The surface this binder covers is a helical stretch of an M67 family metallopeptidase from a Rhodospirillaceae bacterium, together with nearby loops. The helix presents a proline and an isoleucine among charged and polar side chains, and the loops add glutamates, an arginine and a phenylalanine.

The target sequence: MIQLDKFQFEQIEQAARAAYPAECCGLLVGKRTAETVTLSRIVPSVNLLADQGNDRFEIDPQIRINLERELRGSDDSIVGHYHSHPDHPAQPSETDLEQAFEPDLIWLIVSVRDDEATDVKAHMIDPATGTFVEISCQVK

The starting binder, a 114-residue nanobody: QVQLQESGGGLVQAGGSLRLSCAASGSSISNAYVGWYRQAPGKQREFVAISYKGYIYYAGSVKGRFTISRDNAKNTVYLQMNSLEPEDTAVYYCNVLGPGGDYWGQGTQVTVSA

Here is the predicted structure of the unmutated complex.
Amino acid sequence: MIQLDKFQFEQIEQAARAAYPAECCGLLVGKRTAETVTLSRIVPSVNLLADQGNDRFEIDPQIRINLERELRGSDDSIVGHYHSHPDHPAQPSETDLEQAFEPDLIWLIVSVRDDEATDVKAHMIDPATGTFVEISCQVK
Amino acid sequence: QVQLQESGGGLVQAGGSLRLSCAASGSSISNAYVGWYRQAPGKQREFVAISYKGYIYYAGSVKGRFTISRDNAKNTVYLQMNSLEPEDTAVYYCNVLGPGGDYWGQGTQVTVSA
């Protein structure tokens, strides 16, 4: 299960609307406990592939590396990332699966249509099958 | 402790090639971000290339000319630099960022003459 607050949820929805019809993306920072991941920060990234189509994203690796350096020694870590699906469901694509090199990360996907966010779902790789499964997403 | 030893720098004419090496000791690079950065005199250190698992990414100014690679068996990171330009003149630093820490080499000078 992933937990985020209302402000974090709205920040992600706003990013998806602002990027439409391109994909937005960014990093999720928080803490893992036994069954729960609790978000503490949303870190937006420029989508390096935004001008190459509306069906792809790439997070700026400098943003990722700088964040890893910042978080060392703290209780927080990078726990996942988010991106939007303009005019498509909040479900992982085949391209998303091909890019899932870090199976422990949460994938938060926002469906957006006509620049209005319509659905937000969380996914992760099931270690038994190597495919995405939906996980519970709770806004507190 | 983790130590990084760069080698392969030097003086080269424009259009030439160099291969930088970074040998790591004290920890495996297999699950680490490995990368190359550079700093020209009077400028800020800048990103050149990063390798992490299946991802490889280059700064726009070197894309198509530079190639990062790693040999996990030798615990070594490489940077193949082709079609060198005077603007590539800088001290090049190896970086390994992993669970054990953030480690930097001492740097190797690359000088590209016109």

Numbering is sequential along each chain, with no antibody scheme. All structures and outcomes here are computed, so each verdict comes from a prediction rather than an experiment.

Initially, the binder's Tyr33 in CDR1, Phe47 in the framework, and Ile50 and Tyr57 in CDR2 cover the target helix from Pro61 to Glu68. Its Tyr52 and Tyr55 reach target loop residues Glu102 and Phe101, while CDR3 residues Asn95, Leu97 and Asp102 gather around target Arg69. Each variant is built from, and compared with, the best design so far, called the reference.

Introduce Tyr52Thr and Tyr57Ser, and what you get is a decline in predicted binding. In the reference, binder Tyr52 hydrogen-bonds to target Glu102, and Tyr57 rests against target Pro61. Small hydroxyl side chains probably cannot span the same gaps, but the variant cannot be placed reliably, and neither substitution can be blamed alone.

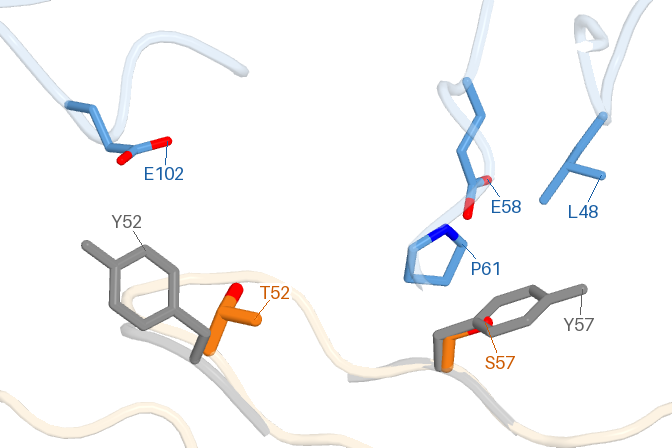
Tyr52Thr and Tyr57Ser overlaid on the earlier pose, with old side chains gray, new ones orange, and target residues including Pro61 and Glu102 blue. Dashes in these pictures mark polar contacts in a single prediction; only those that persist from model to model count as bonds in the text.

Consider Ile50Trp with Tyr52His: predicted affinity is about level with the reference. The tryptophan keeps the isoleucine's contact with target Ile65 and also reaches Arg64, while the histidine lets go of target Glu102. Binder Tyr57 takes over hydrogen bonding to that glutamate, and binder Tyr33 switches its bond from target Arg64 to Glu68. Gains and losses appear to cancel, and neither substitution is kept.

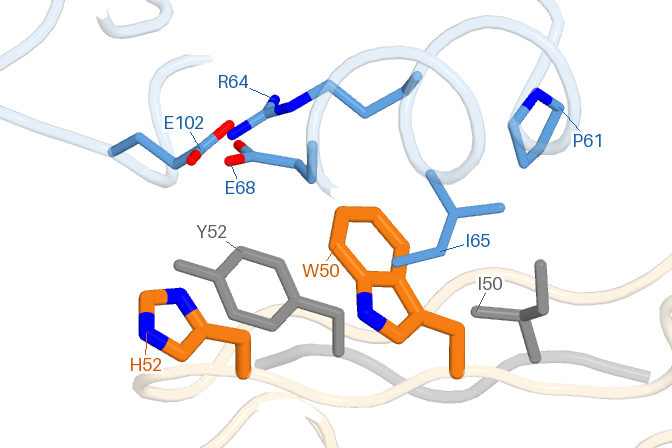
Ile50Trp and Tyr52His with target Arg64, Ile65, Glu68 and Glu102.

For Lys53Arg, the affinity prediction shows no real departure from the reference. The CDR2 lysine only grazes target Phe101 and Glu102, and arginine, with the same charge, finds no lasting partner. Elsewhere, binder Tyr55 leaves target Phe101, and the backbone of binder Pro99 gains a hydrogen bond to target Arg72. Lysine stays.

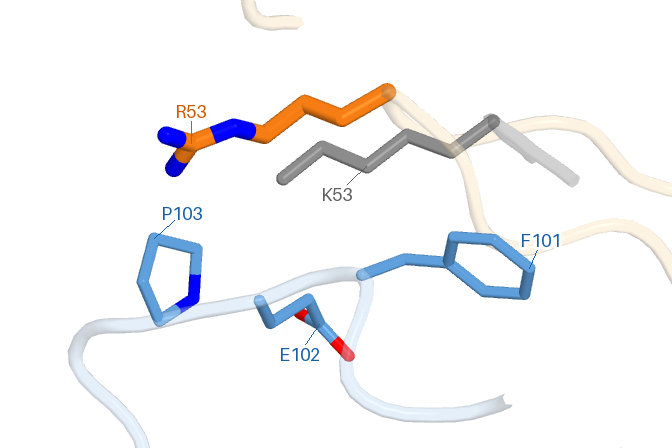
Lys53Arg beside target Phe101, Glu102 and Pro103.

The effect of Tyr52Leu and Asp102Lys is to reduce modelled target engagement. Leucine cannot make the tyrosine's hydrogen bond to target Glu102, and lysine puts a positive charge where the binder's aspartate forms a salt bridge with target Arg69. Either could hurt, and no trustworthy structure emerges to help separate them.

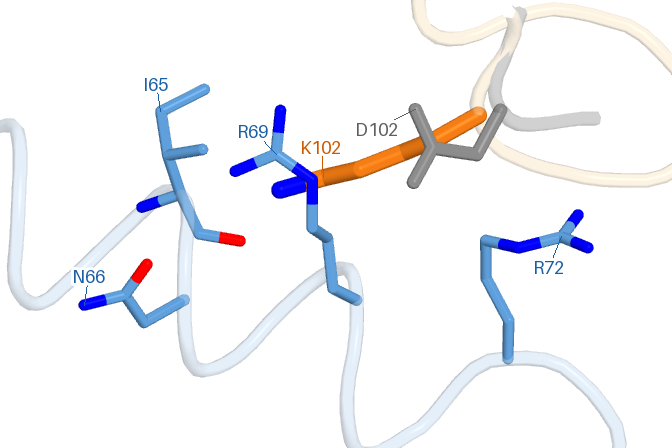
Asp102Lys overlaid on the earlier pose, near target Arg69 and Arg72.

Introduce Tyr57Pro and Leu97Phe, and predicted binding improves greatly. Proline keeps the contact with target Pro61, while phenylalanine trades leucine's contact with target Ile65 for Glu68 and Arg72, retaining Arg69. The surroundings rearrange too: binder Phe47 moves from target Gln62 to Pro61, binder Tyr55 meets target Arg64, and framework Lys63 forms a salt bridge with target Glu58, although binder Tyr52 loses its hydrogen bond. This variant alone cannot apportion the credit. It becomes the reference, carrying both substitutions forward.

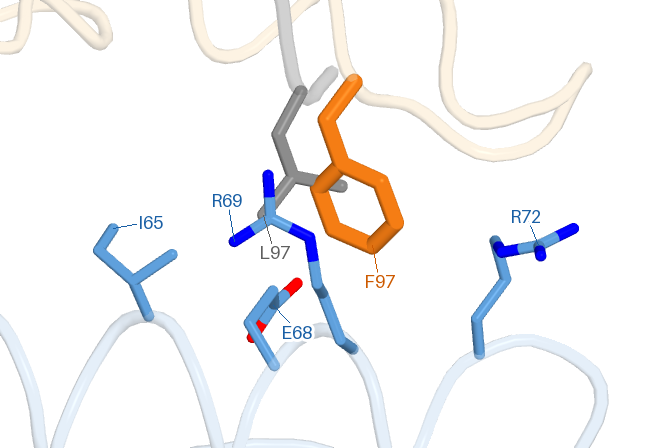
Leu97Phe among target Ile65, Glu68, Arg69 and Arg72.

Consider Tyr55Ser, which sharply lowers computed affinity. In the new reference, this CDR2 tyrosine lies against target Arg64 and Glu102, linking helix and loop. Serine manages only a glancing touch on target Phe101, which suggests that it is too short to fill the space between them.

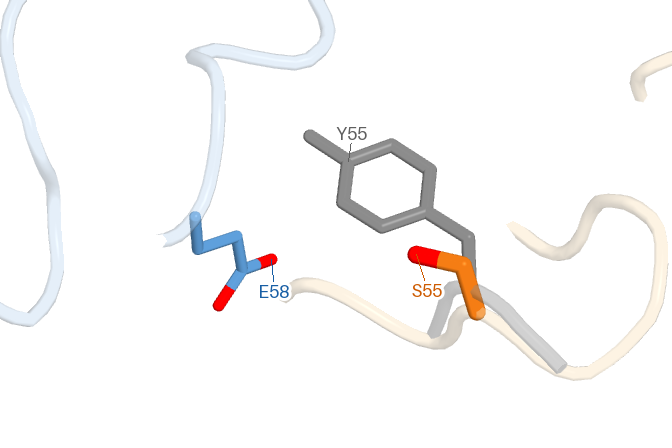
Tyr55Ser with target Glu58, the old binder overlaid on the new pose.

With Tyr33Trp and Tyr55Trp, the verdict is little change in expected affinity. Binder Trp33 loses the tyrosine's hydrogen bond to target Arg64 but lies against that residue, Ile65 and Glu68. Binder Trp55 stays on target Arg64 and exchanges Glu102 for Pro61. Both sites seem to accept a larger aromatic ring, at least together, but the reference keeps its tyrosines.

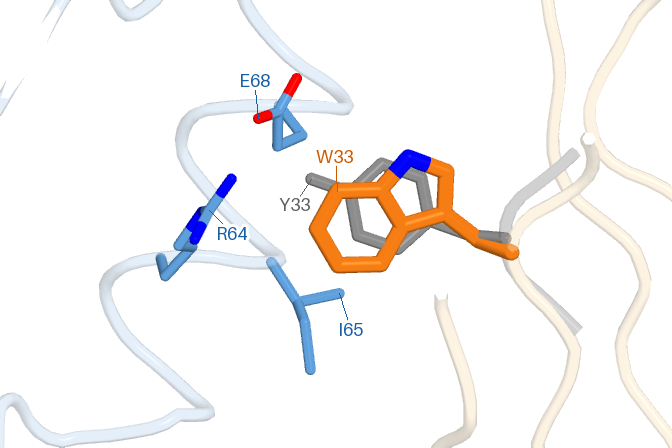
Tyr33Trp with target Arg64, Ile65 and Glu68.

Tyr55Asp leaves predicted target engagement greatly reduced, with no dependable placement of the binder. An acid might look like a partner for target Arg64, but the tyrosine it replaces also touches target Glu102. Aspartate gives up the ring's broad surface and may be repelled by that glutamate.

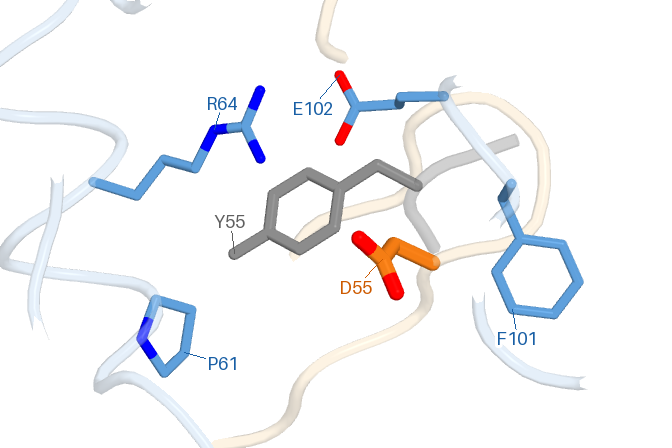
Tyr55Asp with target Pro61, Arg64, Phe101 and Glu102.

Make Tyr55Glu and Gly98Ser together, and the result is a steep decline in modelled binding. Glutamate again replaces the ring between target Arg64 and Glu102 with an acid, while serine adds a side chain where CDR3 skims target Arg72. The new contacts are uncertain. Losing the tyrosine could be enough, judging by the earlier variants, so the serine's effect is unknown.

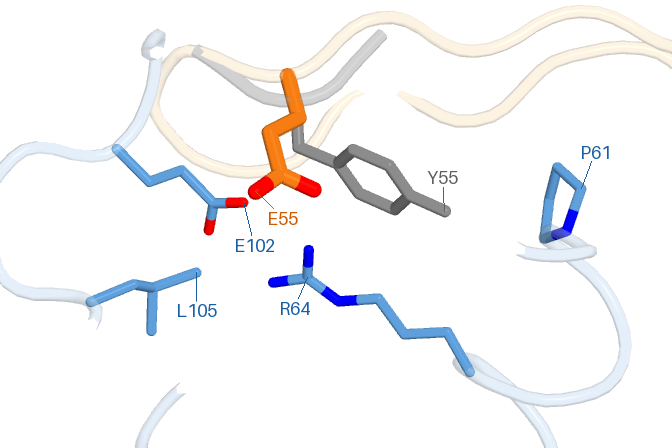
Tyr55Glu overlaid on the earlier pose, near target Pro61, Arg64 and Glu102.

Take Pro99Ala with Asp102Ala. Relative to the reference, predicted affinity is much lower, and the binder has no well-defined position. Its Pro99 only brushes target Arg72, but its Asp102 supplies the salt bridge to target Arg69. Losing that charge pair is a plausible cause, though removing proline may also loosen CDR3.

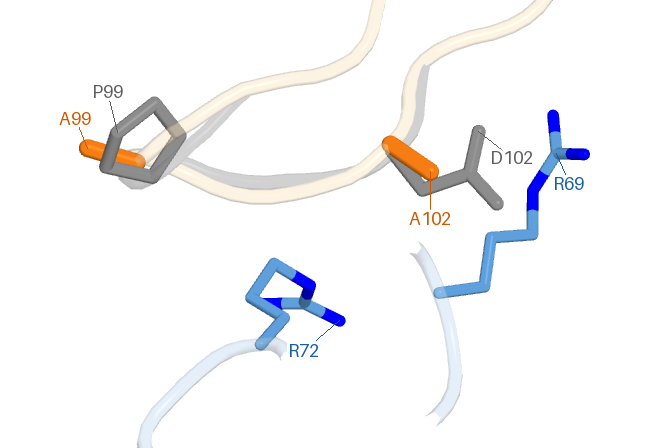
Pro99Ala and Asp102Ala overlaid on the earlier pose, with target Arg69 and Arg72.

For Tyr55Arg, the affinity forecast is a decline from the reference. Arginine settles against target Phe101 instead of Arg64 and Glu102. Binder Lys53 picks up contact with that glutamate, but the salt bridge from binder Lys63 to target Glu58 disappears. A long side chain may recover some of the ring's packing, which would explain a milder loss than with serine or aspartate.

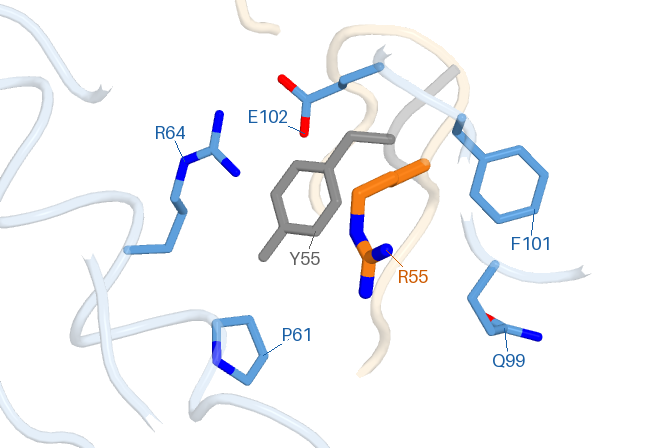
Tyr55Arg among target Arg64, Phe101 and Glu102.

The effect of Phe97Leu is to improve computed target engagement. Restoring the original leucine gives up target Arg72 and regains Ile65 while holding Glu68 and Arg69, and binder Phe47 recovers target Gln62. A branched aliphatic side chain may simply fit this part of the helix better.

This variant becomes the reference. It differs from the start only by Tyr57Pro, so the proline accounts for the predicted gain so far, perhaps because its compact, rigid ring lets neighbouring residues settle differently against the target.

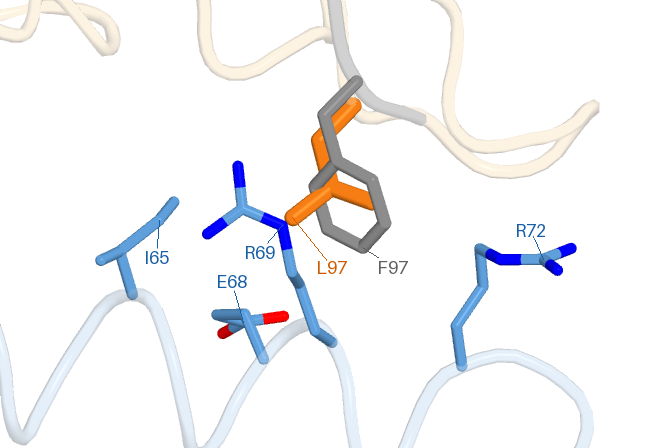
Phe97Leu with target Ile65, Glu68, Arg69 and Arg72.

Introduce Leu97Val, and there is no clear shift in predicted binding. The shorter valine still reaches target Ile65 and Arg69 but loses Glu68, while binder Tyr37 gains a hydrogen bond to target Gln62. Either aliphatic residue seems adequate, and leucine stays.

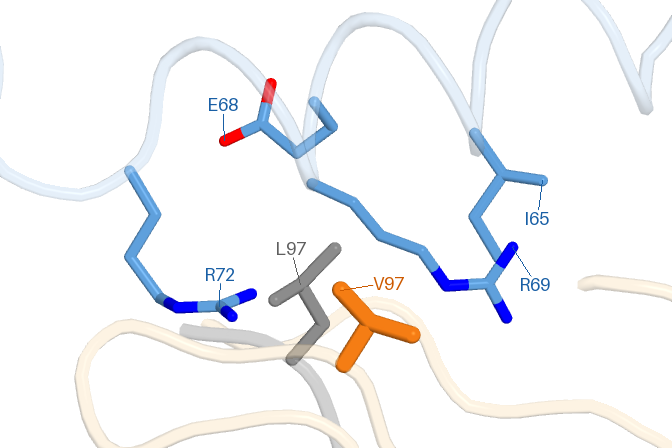
Leu97Val with target Ile65, Glu68, Arg69 and Arg72.

Consider Tyr33Ala with Tyr55Arg: modelled affinity falls far below the reference, and no reliable complex emerges. Binder Tyr33 hydrogen-bonds to target Arg64 and Glu68 and leans on Ile65, a role alanine cannot fill. Tyr55Arg, which removes the ring against target Arg64 and Glu102, is already unfavourable alone. The deeper drop hints that Tyr33 matters too, although the two comparisons use different references.

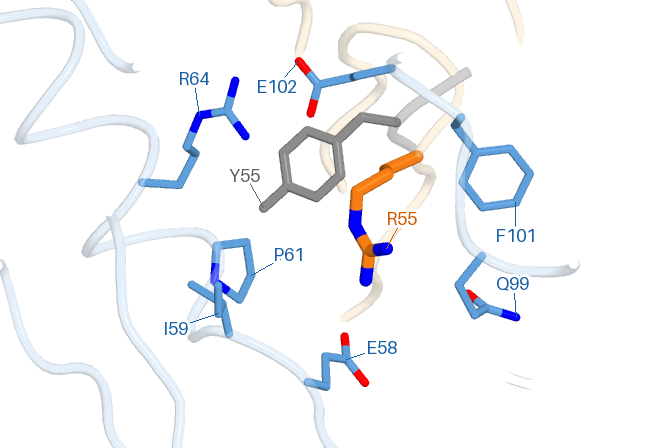
Tyr55Arg with target residues including Glu58, Arg64, Phe101 and Glu102.

For Pro57Thr and Asn95Asp, the prediction is a large decline in affinity. Threonine replaces the favourable proline against target Pro61, and aspartate replaces a hydrogen-bond partner of target Arg69. An acid beside arginine looks reasonable, which casts suspicion on the loss of proline, but without a credible structure or separate variants the cause stays open.

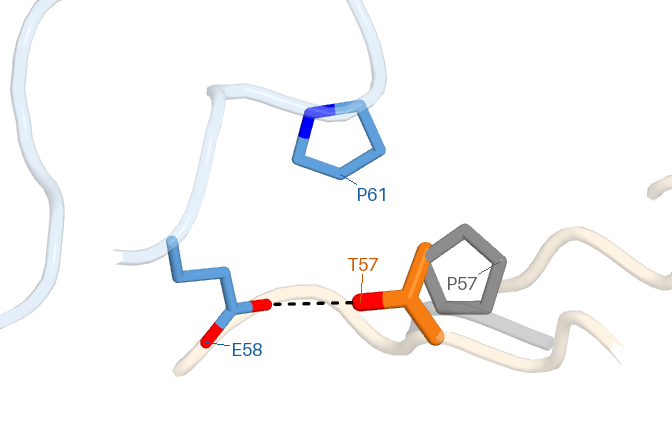
Pro57Thr beside target Glu58 and Pro61.

Together, Asn95Met and Gly101Ser improve predicted target engagement. Methionine gives up the asparagine's hydrogen bond and hardly meets target Arg69. Meanwhile, the glycine's faint contact with target Arg72 becomes a hydrogen bond from the serine's backbone, and binder Asp102 gains a salt bridge to the same arginine. On the helix, binder Phe47 gains target Ile65 as binder Tyr33 and Leu97 leave it, the leucine also losing target Glu68. A better hold on Arg72 may outweigh the losses, though neither substitution is tested alone. Both enter the reference.

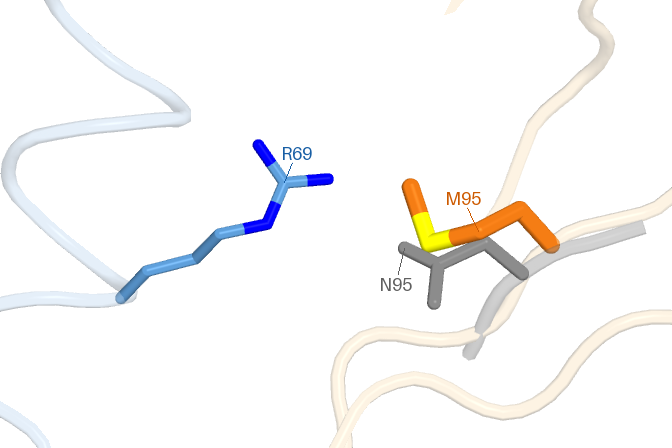
Asn95Met beside target Arg69.

Add Val34Ala and Gly54Asp, and computed binding stays about where it is. Binder position 34, in CDR1, has no persistent target contact with either side chain. In CDR2, aspartate rests against target Phe101, where glycine only skirts that residue and Glu102. The pair is not carried forward.

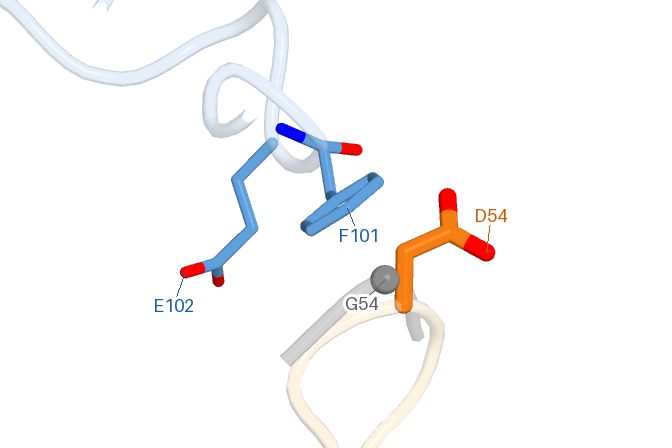
Gly54Asp, from the variant with Val34Ala, beside target Phe101 and Glu102.

Consider Gly54Asp alone: expected affinity is neither clearly raised nor lowered. The same contact with target Phe101 appears, suggesting that Val34Ala hides no benefit. Nearby target Glu102 might offset the added packing through repulsion, but the contacts do not settle this. Glycine stays.

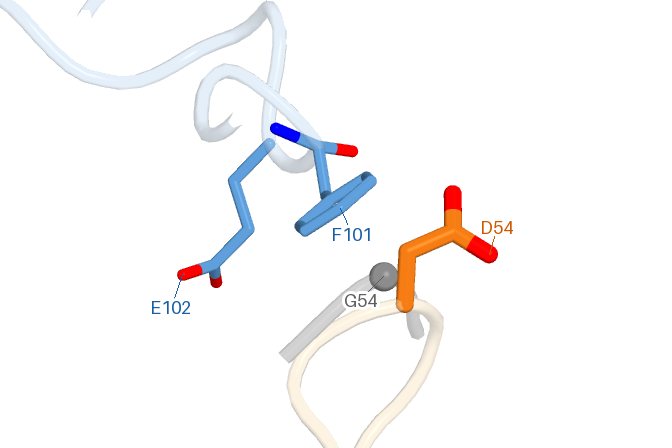
Gly54Asp alone, beside target Phe101 and Glu102.

The best design overall carries Tyr57Pro, Asn95Met and Gly101Ser. It is predicted to bind far better than the start, with a confidently modelled interface.

Its sequence: QVQLQESGGGLVQAGGSLRLSCAASGSSISNAYVGWYRQAPGKQREFVAISYKGYIPYAGSVKGRFTISRDNAKNTVYLQMNSLEPEDTAVYYCMVLGPGSDYWGQGTQVTVSA

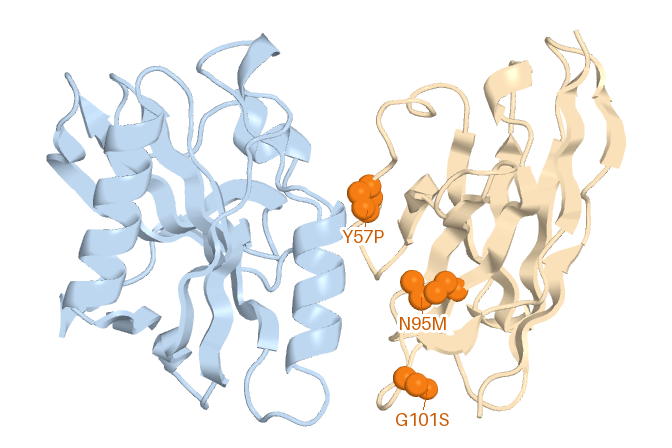
The whole final complex, with the target pale blue, the binder pale orange, and the side chains changed by Tyr57Pro, Asn95Met and Gly101Ser as orange spheres.

Against this target, the predictions favour close packing along the helix, flanked by complementary charges. Binder position 57 does best with proline against target Pro61, the clearest single gain. Position 55 calls for an aromatic ring against target Arg64, and position 33 suits an aromatic too, with tyrosine hydrogen-bonding to target Arg64 and Glu68. Binder Phe47 and Ile50 give target Ile65 a hydrophobic cover, while position 97 prefers leucine to phenylalanine and tolerates valine.

At the flanks, binder Lys63 pairs with target Glu58, and binder Asp102 with target Arg69 and Arg72. The backbone at binder Gly98 and Ser101 also holds target Arg72, and the Met95 and Ser101 substitutions are supported only as a pair. The predictions argue against small or charged residues at binder position 55. More tentatively, since the evidence comes from paired substitutions, they also discourage stripping the ring from position 33, replacing Pro57, or removing the negative charge at position 102.